A nanobody against a RelE/ParE family toxin

The starting design was a 116-residue nanobody, modelled with two of its loops against a largely helical face of its target, a type II toxin-antitoxin system RelE/ParE family toxin from Duganella vulcania. All the structures and outcomes here were predicted by computer, and none was checked by experiment. Residues are numbered sequentially along each chain, not by an antibody scheme.

Target sequence: MIVRWSRAAEKSFGDTLRRIHQQDPGTSQLILQRVHRALAVLVIQPGVGTPIPGTHIRRFVIPRTGHYIDYRVVDGELLISKWMRQTRKRKN

Starting nanobody: QVQLVESGGGLVRTGGSLRLSCAASGSILFAYTVKWYRQAPGLQREWIATIDKDGDTDYASSVEGRFTGSRENEETVYLYLNNLEPEDTAVYYCEVSNSPLGLRYWGQGTQVTVSS

In CDR1, Phe30 lay against the toxin's His21, Ser28, Gln29 and Leu32, and Ala31 also touched Leu32. From the framework, Glu74 hydrogen-bonded to the toxin's His21. In CDR3, Pro100 rested on the toxin's His36, Leu101 and Leu103 met a hydrophobic patch around its Trp5 and Phe13, and Tyr105 hydrogen-bonded to its Glu10. This design was the first lead, and each round made one or more substitutions in the current lead.

Round one added L101G, which was predicted to make binding much weaker. Leu101 had pressed its side chain against the toxin's Phe13, Val35 and His36 while its backbone hydrogen-bonded to Trp5. With glycine there, no reliable pose emerged. Glycine can still make a backbone bond, so the likely costs were the missing hydrophobic bulk and a floppier loop.

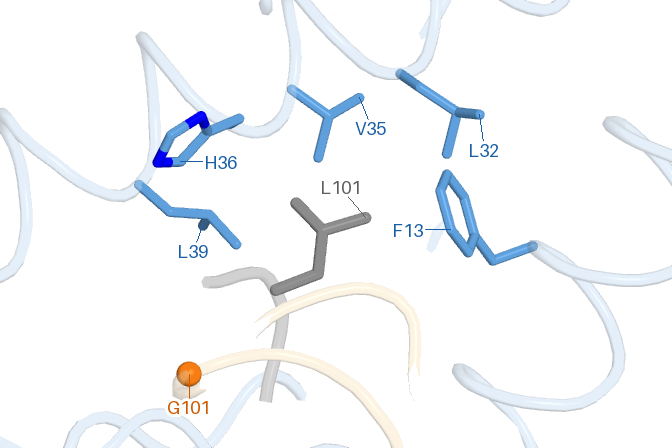
L101G laid onto the earlier pose near the toxin's Phe13, Val35 and His36, with the old side chain in gray, the new one in orange and target residues in blue. Throughout, dashed lines are the polar contacts of just the one model drawn; the text goes by what most predictions agree on, which may be fewer bonds.

Round two tried F30Q, a variant one would expect to bind far more weakly than the current lead. The ring of Phe30 had covered helical surface from the toxin's His21 to Leu32, whereas the glutamine variant could not be placed with confidence. A flexible, polar amide was probably a poor replacement for that broad nonpolar face.

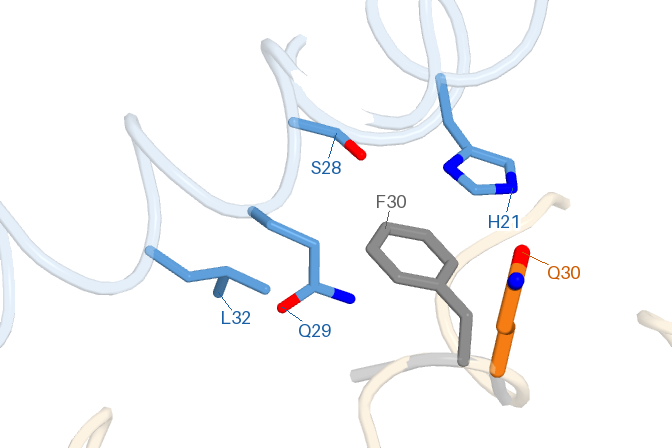
F30Q laid onto the earlier pose, with the toxin's His21, Ser28, Gln29 and Leu32.

In round three, the forecast for A31K+L101R+Y105F was much worse binding. Positive charges replaced side chains that had touched the toxin's Leu32 and Phe13, and position 105 lost the hydroxyl suited to bonding with its Glu10. No trustworthy complex resulted, and any of the three could have been responsible.

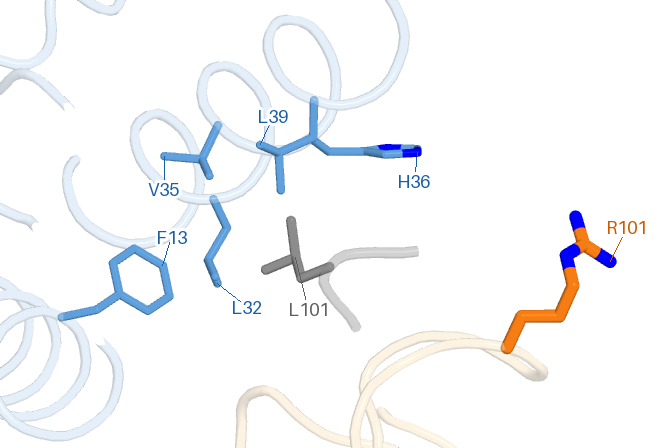
L101R laid onto the earlier pose, with the toxin's Phe13, Leu32, Val35, His36 and Leu39.

With F30E in place in round four, predicted binding fell steeply. As with glutamine, the contacts of Phe30 gave way to an uncertain pose. Burying a carboxylate near the toxin's Leu32 would be costly, but since the neutral amide had also fared badly, charge was unlikely to be the whole explanation. The starting design remained the lead.

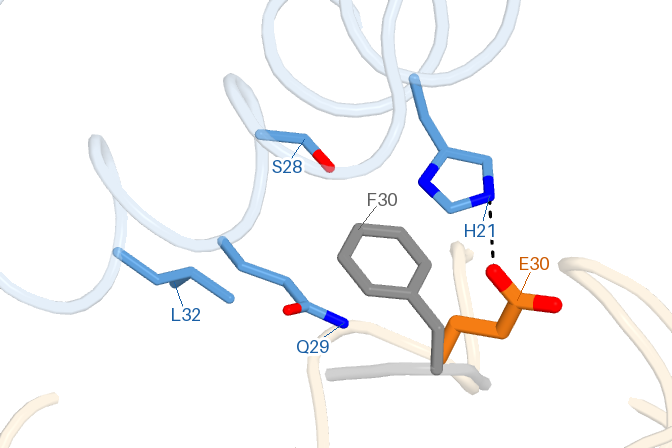
F30E beside the toxin's His21, Ser28, Gln29 and Leu32.

Upon G26K, in round five, the complex was predicted to form far more readily. Gly26, in CDR1, had only grazed the toxin's Arg18, while lysine lay against it. That brought two positive charges close together, which would ordinarily be unfavorable. Phe30 also traded the toxin's Ser28 and Leu32 for Leu17 and Arg18. The benefit may therefore have come from contact between the long side chains and from a reseated loop, outweighing any repulsion. G26K was carried forward.

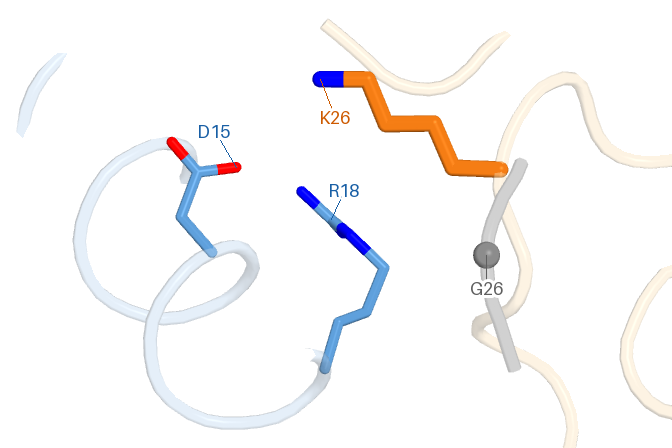
G26K with the toxin's Asp15 and Arg18.

Round six added N98D, which was expected to make binding tighter. Asn98, in CDR3, had hardly reached the toxin's Leu32, but aspartate formed a hydrogen bond to His36. A carboxylate is a good acceptor for a histidine NH, which plausibly explains the gain. In CDR1, Ser27 now met the toxin's Arg18 and bonded to it through the backbone, while Ala31 eased away from Leu32. The current lead now held G26K+N98D.

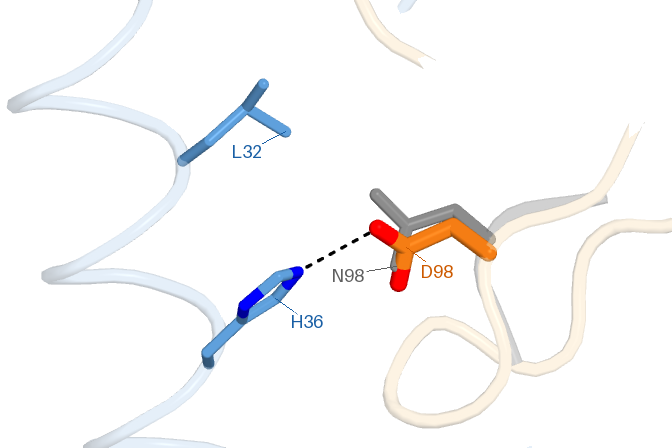
N98D with the toxin's Leu32 and His36.

Round seven tried F30M+D56N+P100G, which one would expect to bind much more weakly than the current lead. The pose shifted, and Met30 kept no steady hold where Phe30 had met the toxin's Leu17, Arg18 and His21. Gly100 only brushed Val3, His36 and Leu39, where proline had sat firmly on His36. Position 56, in CDR2, had no lasting contact before or after. The nanobody's Ser27 also lost Arg18, and its Lys53 lost a hydrogen bond to Gln29. Both loops may have been loosened, but the effects could not be separated.

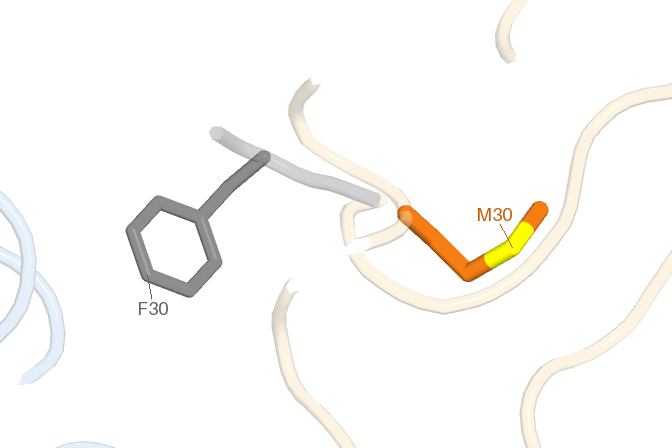
F30M with the earlier binder laid onto the new pose, and no target residue near enough to be drawn.

In round eight, the forecast for I28V+F30M+A31F was far poorer binding. Ile28 had only skimmed the toxin's Arg18, and Ala31 its Leu17 and Leu32, while Phe30 had made the substantial contacts. All three replacements were hydrophobic, yet the variant had no dependable pose, so there were no new contacts to explain the result.

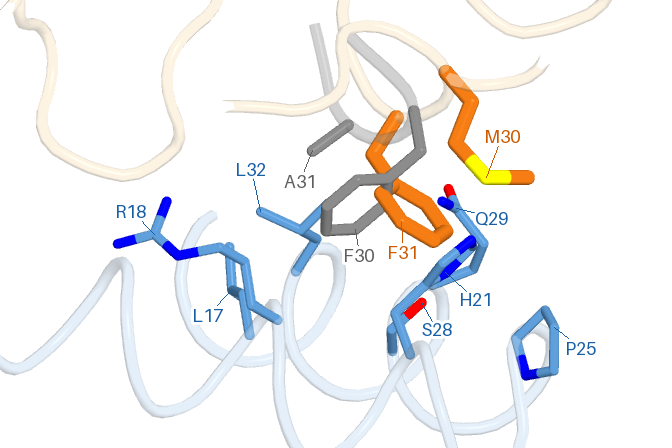
F30M+A31F laid onto the earlier pose, with target residues including Leu17, Arg18, His21 and Leu32.

With F30G+L103D+Y105S in place in round nine, predicted binding dropped sharply, and no convincing pose remained. The ring at position 30 was gone, and serine was probably too short to reach the toxin's Glu10 as Tyr105 had. Aspartate replaced a leucine that had nestled against Trp5, Glu10 and Phe13, bringing negative charge toward two aromatic rings and another acid. Each change was a plausible liability, and the lead stayed as it was.

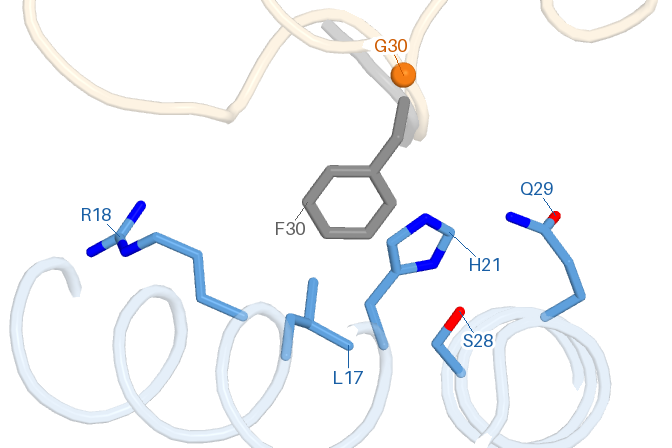
F30G laid onto the earlier pose, with the toxin's Leu17, Arg18, His21, Ser28 and Gln29.

Upon L29M+F30M+A31F, in round ten, the complex was predicted to form more readily. Phe31 took over the toxin's Leu17, Arg18 and His21, the residues Phe30 had covered, so the ring had in effect moved one place along the loop. Met30 stayed against His21 and made a backbone hydrogen bond to Gln29, while Ser27 lost its backbone bond to Arg18. Position 29 had no steady contact as either residue.

Round eight had also contained F30M+A31F, so that pair was not sufficient in every setting. This variant differed from that one in keeping Ile28 and gaining Met29. Those positions may help shape the loop, although the contacts did not show which mattered. All three substitutions joined the current lead.

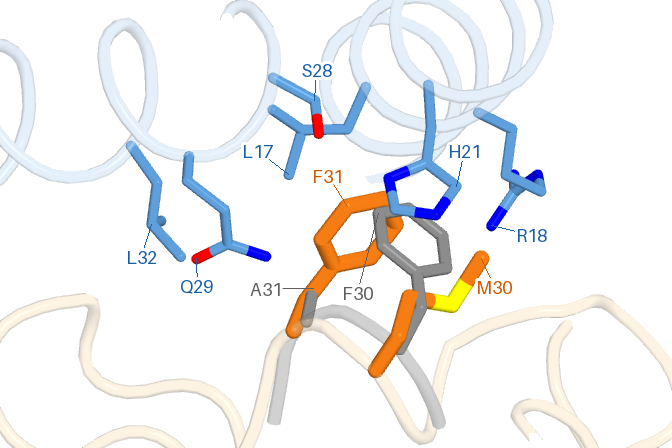
F30M+A31F with target residues including Leu17, Arg18, His21 and Gln29.

Round eleven added M29L+M30F+P100G, which was predicted to weaken binding greatly. Position 29 still had no steady contact. The restored Phe30 touched the toxin's His21 and Gln29 without the backbone bond, and Phe31 gained Leu32. In CDR3, Gly100 again made only glancing contacts, Asp98 no longer lay against the toxin's His36, and Leu101 lost Leu32. Both variants containing P100G had now fared badly, suggesting that proline braced this loop, though it was never changed alone.

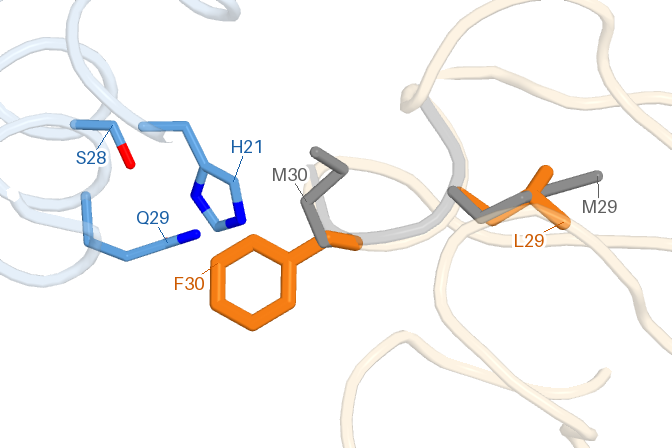
M29L+M30F with the toxin's His21, Ser28 and Gln29.

Round twelve tried F31H+L101E+L103N, which one would expect to bind far less tightly than the current lead. Phe31 had covered the toxin's Leu17, Arg18 and His21, and the two leucines had flanked its Phe13. With all three made polar or charged, the pose became unreliable. Lost hydrophobic burial was the likely cause, without pointing to any one position.

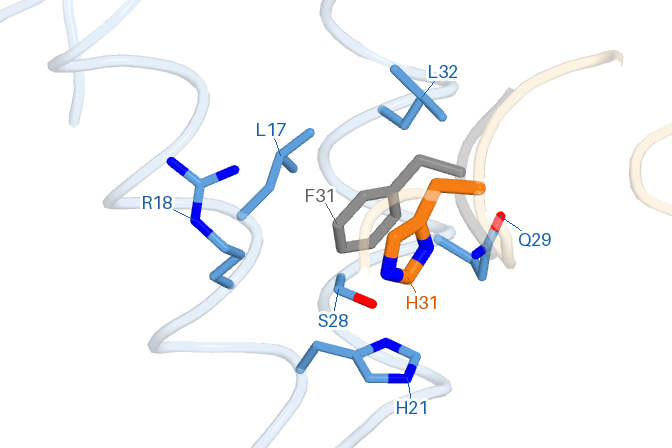
F31H laid onto the earlier pose, with target residues including Leu17, Arg18 and His21.

In round thirteen, the forecast for Y32R was much worse binding. The nanobody's Tyr32 had leaned on the toxin's Leu32, whereas arginine found no stable partner. The pose shifted, Met30 lost its bond to Gln29, and Lys26 and Phe31 drew away from Arg18. An aromatic ring suits a leucine surface better than a charged group does, and this one seemed to help position the rest of CDR1.

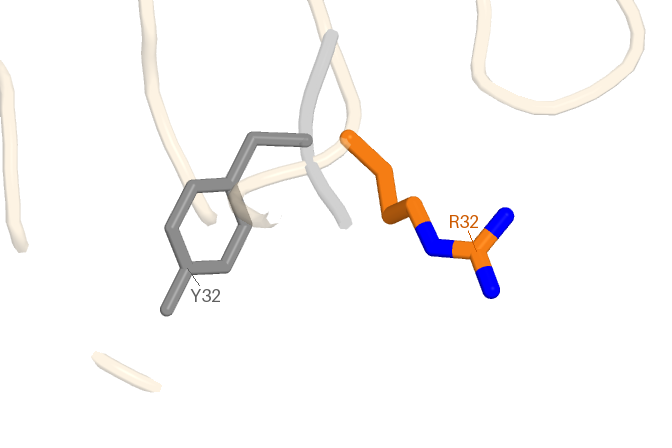
Y32R with the earlier binder laid onto the new pose, and no target residue within drawing range.

With F31I in place in round fourteen, predicted binding fell a long way. Phe31 had spanned the toxin's Leu17, Arg18 and His21, but the isoleucine variant could not be positioned reliably. Hydrophobicity alone was apparently not enough. Alanine had served here while position 30 supplied the ring, but with Met30 in place, the loop probably depended on a flat aromatic face at 31.

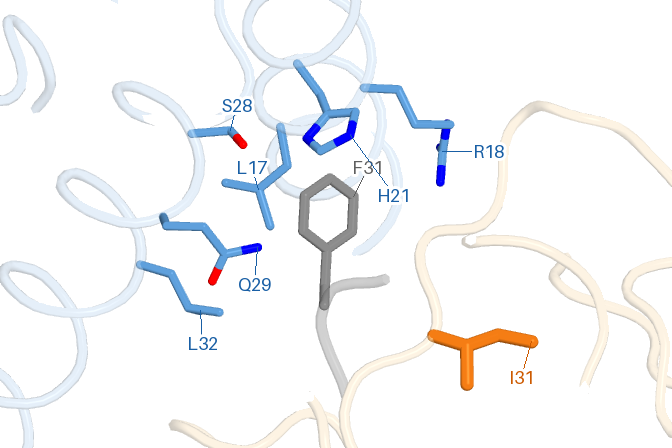
F31I laid onto the earlier pose, with target residues including Leu17, Arg18 and His21.

Upon S27V+L103K+Y105M, in round fifteen, the complex was predicted to form much less readily, and no credible pose was found. Valine replaced a small polar residue beside the toxin's Arg18, and methionine could not reproduce the bond from Tyr105 to Glu10. Lysine at 103 might in principle have paired with Glu10, but it also put a charge where leucine had met Trp5 and Phe13. The individual effects remained unresolved.

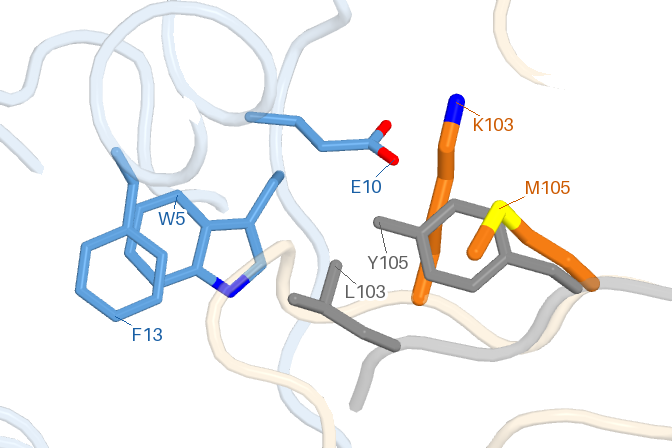
L103K+Y105M laid onto the earlier pose, with the toxin's Trp5, Glu10 and Phe13.

Round sixteen added S27D, which was expected to make binding far weaker. Ser27 had rested against the toxin's Arg18, so an acid there might have seemed a natural salt-bridge partner. Instead, the pose became uncertain. The contacts did not explain why, though aspartate may have disturbed the shape of the loop.

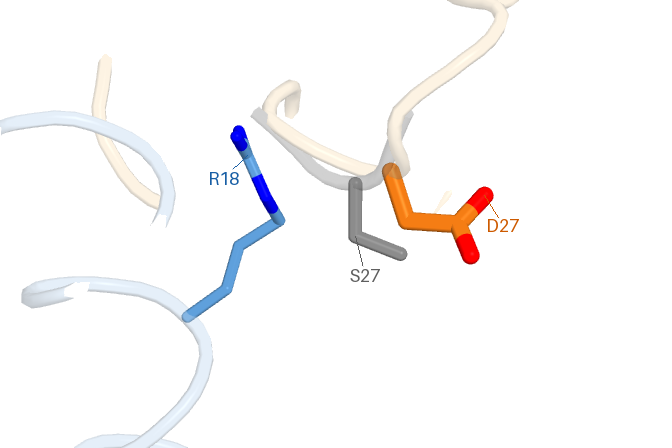
S27D laid onto the earlier pose, with the toxin's Arg18.

The best design overall was therefore the lead from round ten, carrying G26K+L29M+F30M+A31F+N98D. It had a confidently modelled interface and was predicted to bind far better than the start.

Final nanobody: QVQLVESGGGLVRTGGSLRLSCAASKSIMMFYTVKWYRQAPGLQREWIATIDKDGDTDYASSVEGRFTGSRENEETVYLYLNNLEPEDTAVYYCEVSDSPLGLRYWGQGTQVTVSS

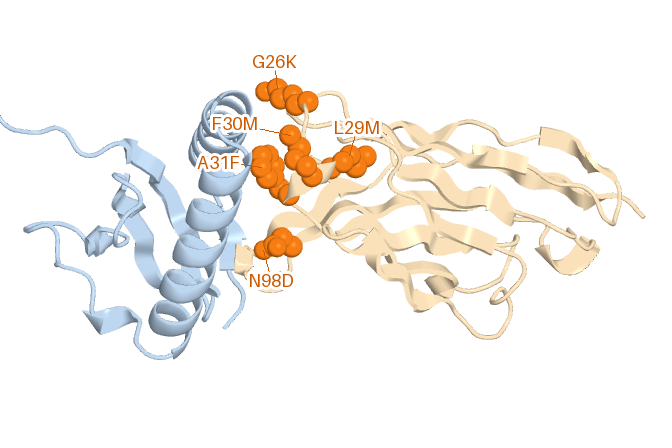
The whole final complex, with the toxin in pale blue, the nanobody in pale orange and the side chains that differ from the start as orange spheres.

For this toxin, the predictions favored a binder that covered two patches. At the first, CDR1 laid an aromatic ring across the toxin's Leu17, Arg18 and His21, best supplied by Phe31 alongside Met29 and Met30, with Ile28 retained. Tyr32 covered the toxin's Leu32, while the long Lys26 and the small Ser27 lay against Arg18. At the second, CDR3 set the hydrophobic Leu101 and Leu103 around the toxin's Phe13 and Trp5, with the rigid Pro100 on His36. Hydrogen bonds from binder to toxin framed both patches: Asp98 to His36, Tyr105 to Glu10, Glu74 to His21, Lys53 and the Met30 backbone to Gln29, and the Leu101 backbone to Trp5.

The predictions went against leaving CDR1 without a phenylalanine at 30 or 31, placing arginine at 32 or aspartate at 27, and putting glycine at 101. They also disfavored glycine at 100, polar or charged residues at 101 and 103, and the loss of Tyr105, although those were seen only in combinations. Charge alone was a poor guide near the toxin's Arg18, where the models favored a lysine at 26 and disfavored an aspartate one position along.